# Mutating a nanobody against the pilus assembly protein PilP

The surface of Rhodobacterales PilP covered by this nanobody centred on a largely hydrophobic strand, flanked by loops bearing acidic residues. Everything said here about structures and binding came from computation, not measurement.

Target sequence: MTQMNAGGTTPPNVASKATTRVPMSKNRPMVIGIFGPENDLTALVRLPGGKTTKVQRGERLTGKQVVRIDSEGLVLARGGREERLALP

Starting nanobody, numbered sequentially: QVQLQESGGGLVQPGGSLRLSCAASGRSLSTYTASWFRQAPGKEREFVAVAFRGIDPTFYADSVQGRFTVSRDDAKNTVYLQMNSLKPEDTAVYYCAINPRLSAVERGLYWGQGTQVTVSA

Co-folded model of the target and the binder:
Amino acid sequence: MTQMNAGGTTPPNVASKATTRVPMSKNRPMVIGIFGPENDLTALVRLPGGKTTKVQRGERLTGKQVVRIDSEGLVLARGGREERLALP
Amino acid sequence: QVQLQESGGGLVQPGGSLRLSCAASGRSLSTYTASWFRQAPGKEREFVAVAFRGIDPTFYADSVQGRFTVSRDDAKNTVYLQMNSLKPEDTAVYYCAINPRLSAVERGLYWGQGTQVTVSA
Repeated sequence: MTQMNAGGTTPPNVASKATTRVPMSKNRPMVIGIFGPENDLTALVRLPGGKTTKVQRGERLTGKQVVRIDSEGLVLARGGREERLALP
Repeated sequence: QVQLQESGGGLVQPGGSLRLSCAASGRSLSTYTASWFRQAPGKEREFVAVAFRGIDPTFYADSVQGRFTVSRDDAKNTVYLQMNSLKPEDTAVYYCAINPRLSAVERGLYWGQGTQVTVSA
């Protein structure tokens, strides 16, 4: 009968010297709402300065084009690179 | 199962007003996005208004902007749609809908049963 638990290993407690900065997420737009008809959705976006704006597919946001909006977020594109901004 | 019950519909003359109510049972609406849609005969259901949760800005379809106001009373677990300056084009079945997320997109909403609004001379 082998019901004995394995002997304990103590995880090393390593103090990290990395400067983990709080990510500057306030420096990128945040999707704060999505609404409208299924084929013509509008995304409500809070910009880094705190301004709120509405965008639809084909419009620009922070120098990038909004190429898709769905019930979960939106996709921005510039120079062949895409970036997804999801609802929180 | 949550139930949404719309009420307050009816027949009204052009220029008149109605207030629709959407009462929820089974759960609190305080943390949900609430919205109104409508469907006229022979047309697709269309977005009317949304009240997002949280900081809670409201938004409206262009066709109703300035005439309709969505609001909520969390103590009564009810969402309202105040409709002023009604036009025959506002004739439709009005539906309230909710979503735990910050989204009022027709697909993915939890729907009420609807209430008829008829605007006719």

Initially, the binder's framework and CDR2 covered the target's Phe35, while CDR3 hydrogen-bonded to the backbone of target Ile34 and formed salt bridges with target Glu38 and Glu72. Each design was compared with the parent sequence, meaning the best one up to that point.

## 1. I55E and A104Y

The I55E, A104Y variant was predicted to bind far less tightly than the parent sequence. Binder Ile55 had made no steady contact, whereas Ala104 had shared a backbone hydrogen bond with target Ile34. The variant could not be placed reliably. A tyrosine may have crowded that backbone pairing, although the new charge could also have contributed.

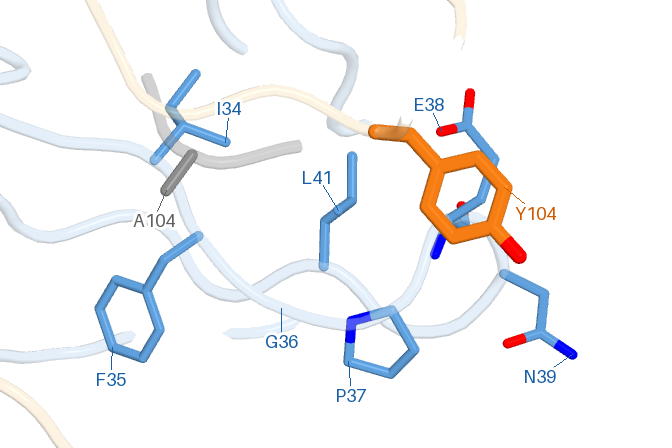
A104Y overlaid on the earlier pose near target Ile34 and Phe35, with the old side chain gray, the new one orange and target residues blue. The close-ups each come from a single predicted structure, whose polar contacts are dashed; some don't hold up in repeat predictions, and the text doesn't count them.

## 2. F52G

F52G was a probable impairment, and a large one, in predicted binding. The binder's Phe52 ring had lain against target Gly33, Ile34 and Phe35. Glycine removed this hydrophobic cover, which plausibly explained why no dependable pose emerged.

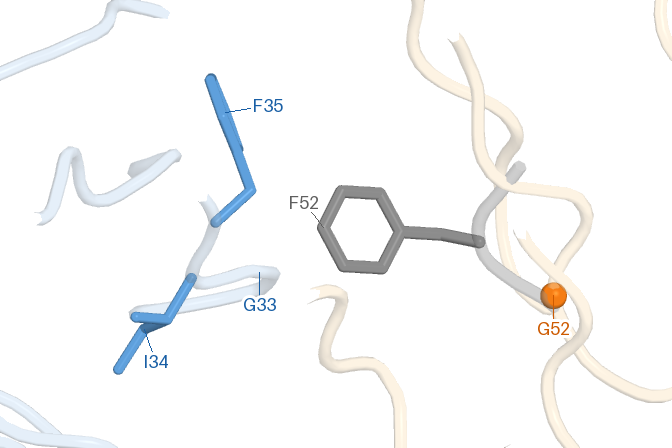
F52G beside target Gly33, Ile34 and Phe35.

## 3. F52L

F52L left the binder likely looser than the parent sequence in the model. Leucine only grazed target Ile32 and Leu44, and binder Leu102 lost its packing on Ile32. A new hydrogen bond from binder Glu44 to target Asn39 did not compensate. Hydrophobicity alone seemed insufficient: a short, branched side chain apparently could not cover the strand as the ring had.

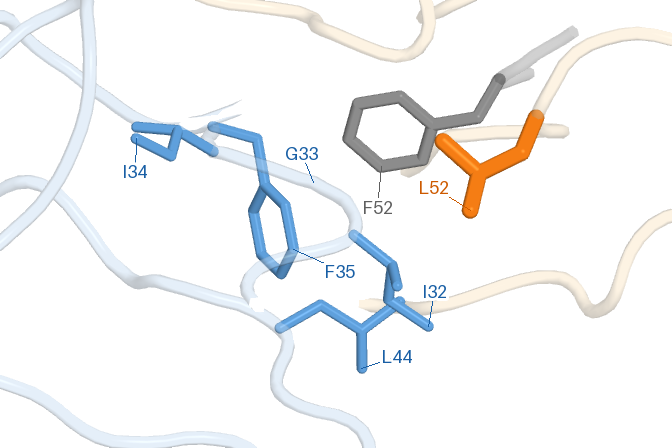
F52L near target Ile32 through Phe35 and Leu44.

## 4. A104P

With A104P, computed binding came out far weaker than for the parent sequence. No convincing pose was found. Proline lacks an amide hydrogen and restricts the backbone, so it probably disrupted the pairing between binder position 104 and target Ile34.

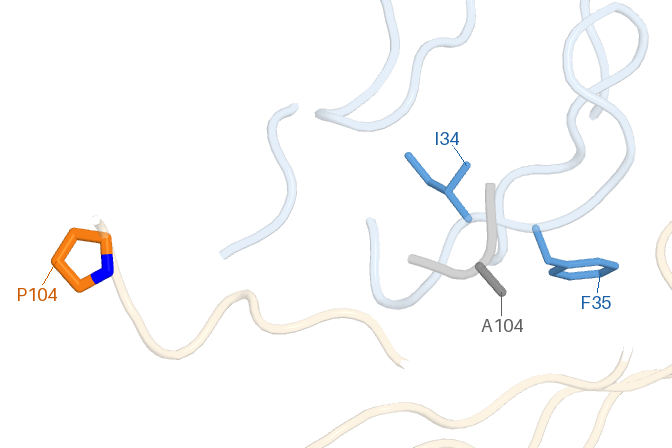
A104P overlaid on the earlier pose beside target Ile34 and Phe35.

## 5. A104L and R107Y

When A104L and R107Y were introduced, binding was predicted to weaken. The binder's Ala104 had paired with target Ile34, and its Arg107 had formed a salt bridge with target Glu38. The variant's pose was uncertain, leaving added bulk and lost charge as possible causes.

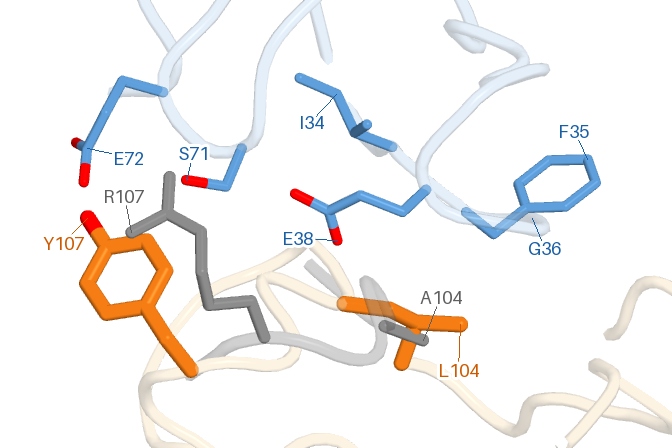
A104L and R107Y overlaid on the earlier pose near target Ile34, Phe35 and Glu38.

## 6. F52M and S103H

With F52M and S103H, the modelled binder appeared to hold the target about as tightly as the parent sequence. Methionine kept the ring's contacts with target Gly33, Ile34 and Phe35, perhaps because it is long and flexible. Histidine packed against target Ile34, Ser71 and Leu87, which serine had only brushed. A gain at one site could have masked a loss at the other, and the starting sequence remained the parent.

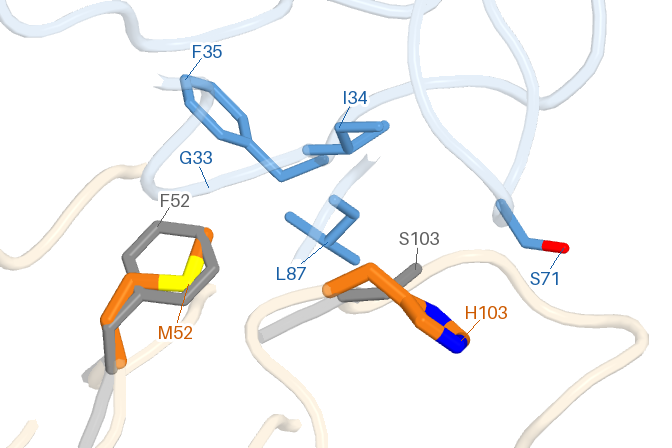
F52M and S103H near target Gly33, Ile34, Phe35, Ser71 and Leu87.

## 7. V105T and E106L

The V105T, E106L variant was predicted to bind more tightly than the parent sequence. Threonine, shaped much like valine, retained the packing on target Leu41 and Ser71. Leucine rested against target Glu38, which the binder's Glu106 had scarcely reached, and binder Arg101 gained packing on target Leu87. Removing a negative charge near Glu38 may have helped, though neither mutation was tested alone. Both were carried forward.

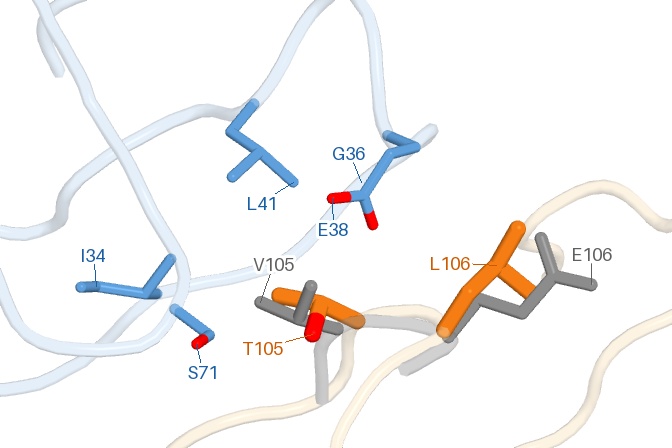
V105T and E106L near target Glu38, Leu41 and Ser71, with the old binder overlaid on the new pose.

## 8. F52Y

For predicted binding, F52Y amounted to a large setback. Tyrosine hydrogen-bonded to the backbone of target Ile32 and Gly33, but the pose shifted, and binder positions 50 and 52 both lost contact with target Phe35. Binder Arg101 also let go of target Leu87, while Leu102 and Thr105 gained packing on target Pro88 and Ile34, respectively. Satisfying the added hydroxyl seemingly pulled the binder out of a better fit.

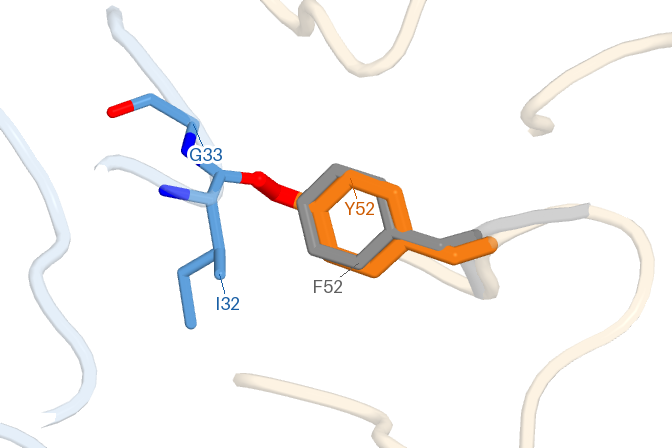
F52Y beside target Ile32 and Gly33, with the old binder overlaid on the new pose.

## 9. L109M

L109M made the binder likely tighter than the parent sequence, according to the prediction. Neither residue at this CDR3 position touched the target steadily, so the contacts did not explain the gain. The mutation was kept.

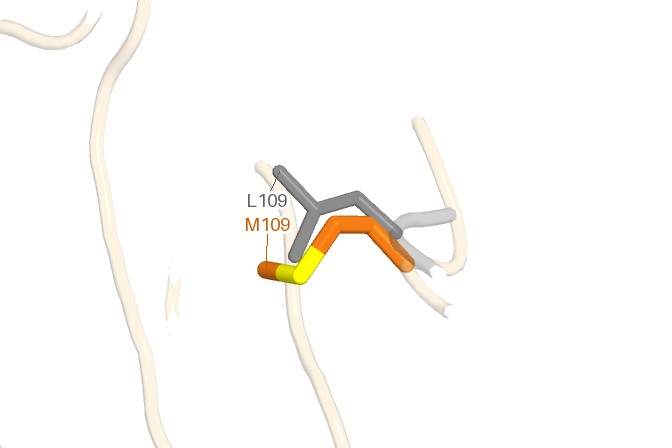
L109M, with no target residue close enough to be drawn.

## 10. S28T

With S28T, predicted binding came out about equal to that of the parent sequence. This conservative change lay in CDR1, where neither side chain made lasting contact with the target. Serine was retained.

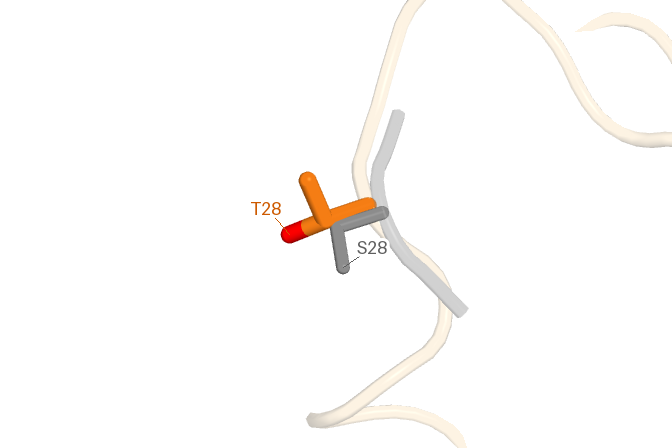
S28T, with no target residue near enough to show.

## 11. R107Y

On introducing R107Y, binding was expected to stay about the same. In this parent, binder Arg107 only skimmed target Glu38 and Ser71, and tyrosine packed on Glu38. The charge thus seemed dispensable, hinting that A104L had caused the loss in design 5, although the parents differed. Arginine stayed.

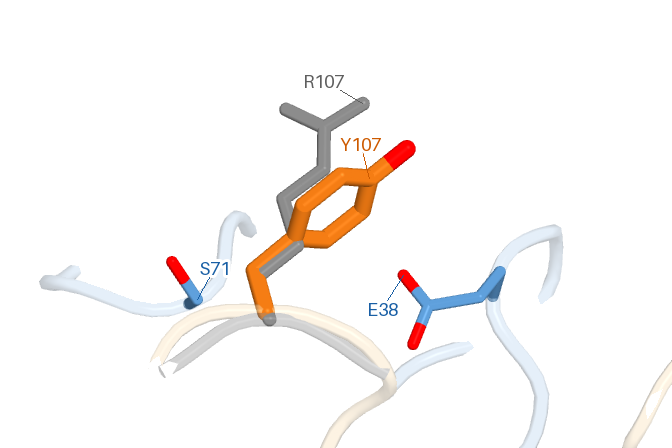
R107Y near target Glu38 and Ser71.

## 12. A104W and L106K

With A104W and L106K, the binder appeared in the model to bind far less tightly. Binder Ala104 had paired with target Ile34, while Leu106 had packed on target Glu38 and hydrogen-bonded to it through the backbone. No reliable pose remained. Lysine might have suited the acidic neighbour, so crowding by tryptophan was the likelier, though unisolated, cause.

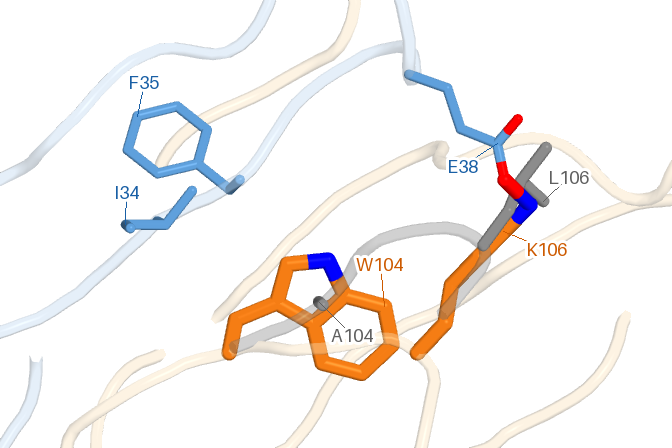
A104W and L106K near target Ile34, Phe35 and Glu38.

## 13. F59K and T105P

The F59K, T105P variant was predicted to bind much more weakly than the parent sequence. Binder Phe59 had spanned target Phe35, Leu44 and Lys54, and Thr105 had rested on target Leu41 and Ser71. The complex could not be modelled confidently. Lysine may have been repelled by Lys54, and proline may have distorted CDR3.

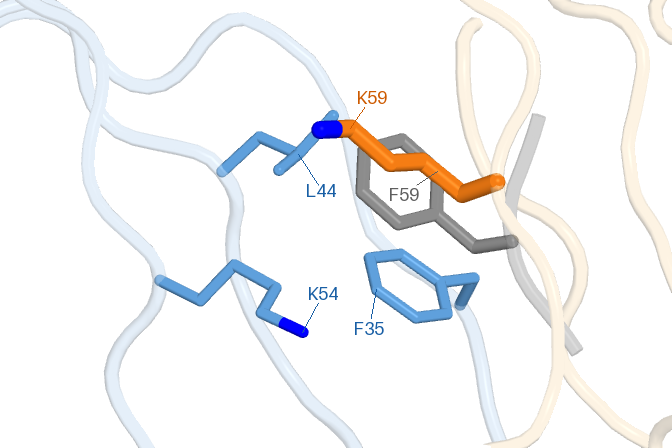
F59K near target Phe35, Leu44 and Lys54.

## 14. R101L and L102N

R101L with L102N was a probable improvement in computed binding. Position 101 traded a hydrogen bond to the backbone of target Leu87 for packing on target Glu72. Asn102 kept the backbone pairing with target Ile34 and replaced leucine's packing on target Ile32 with a hydrogen bond to that residue's backbone.

In CDR2, Phe52 regained contact with target Ile34, and Ile55 settled onto target Ile32 and Leu44. The new hydrogen bond and fuller hydrophobic cover may both have helped, but the credit belonged to the pair, which was carried forward.

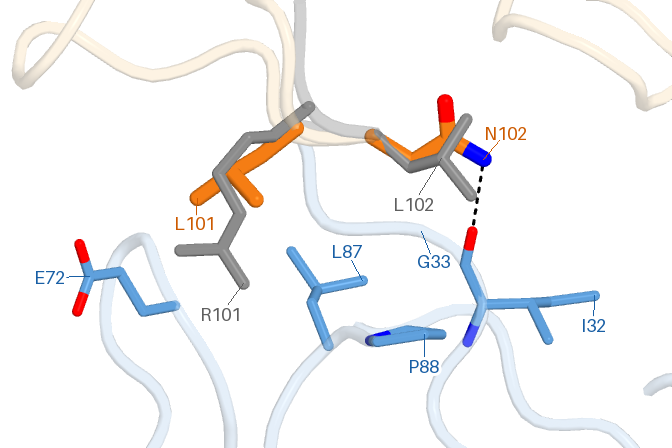
R101L and L102N near target Ile32, Gly33, Glu72 and Leu87.

## 15. F52N and F59L

F52N with F59L left the binder likely far looser than the parent sequence in the prediction. The binder's two rings had both packed on target Phe35 and Leu44. Replacing one with a polar side chain and the other with a smaller one probably dismantled this hydrophobic cluster, and no trustworthy pose resulted.

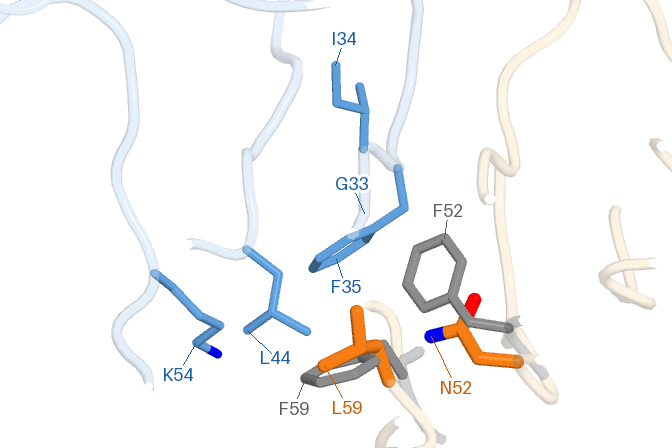
F52N and F59L near target Gly33, Ile34, Phe35, Leu44 and Lys54.

## 16. F59E and N102I

With F59E and N102I, modelled binding came out far weaker than for the parent sequence. Glutamate still touched target Phe35 and formed a salt bridge with target Lys54, but lost target Leu44. Isoleucine kept the pairing with target Ile34 and packed on target Ile32, Gly33 and Pro88, yet gave up the hydrogen bond to Ile32. Binder Ile55 also lost its contacts. The gains apparently could not repay these losses, and neither mutation could be singled out.

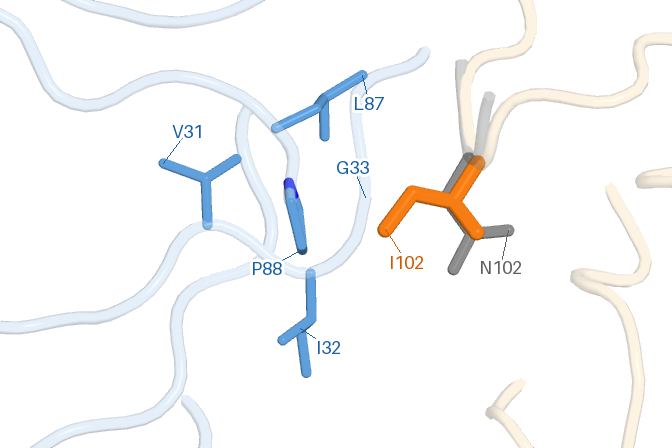
N102I near target Ile32, Gly33 and Pro88.

## What the predictions favored

The best sequence was design 14, which combined R101L, L102N, V105T, E106L and L109M. It had a confidently modelled interface and was predicted to bind far more tightly than the starting nanobody.

Final sequence: QVQLQESGGGLVQPGGSLRLSCAASGRSLSTYTASWFRQAPGKEREFVAVAFRGIDPTFYADSVQGRFTVSRDDAKNTVYLQMNSLKPEDTAVYYCAINPLNSATLRGMYWGQGTQVTVSA

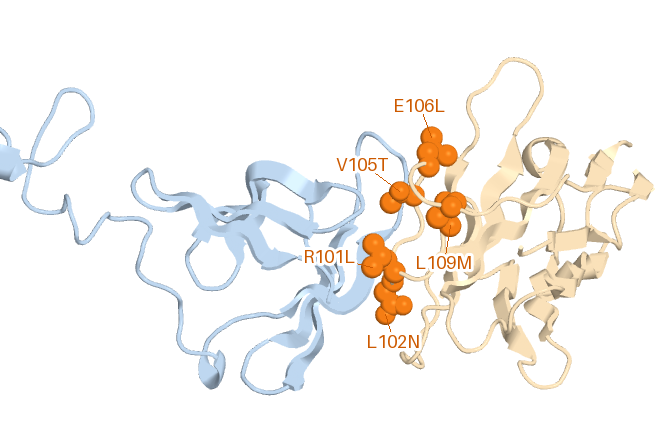
The final complex, with the target pale blue, the binder pale orange and side chains differing from the start as orange spheres.

The predictions favored hydrophobic cover over target Phe35 and Leu44, supplied by binder Phe47, Val50, Phe52, Ile55 and Phe59. Position 52 appeared to need a nonpolar side chain with reach: phenylalanine, or possibly methionine, which was tested only alongside S103H. Every design replacing Phe59 fared much worse, though each carried a second mutation.

In CDR3, the models favored backbone pairing with target Ile34 through positions 102 and 104, with asparagine at 102 also bonding to target Ile32 and a small alanine at 104. Around this core, the best design placed Leu101 on target Glu72, Thr105 on target Leu41 and Ser71, and Leu106 on target Glu38. The starting salt bridges seemed dispensable.

The predictions argued against shortened or polar side chains at binder position 52, proline or bulk at 104, and trading hydrophobic cover on the target's strand for an extra hydrogen bond or salt bridge.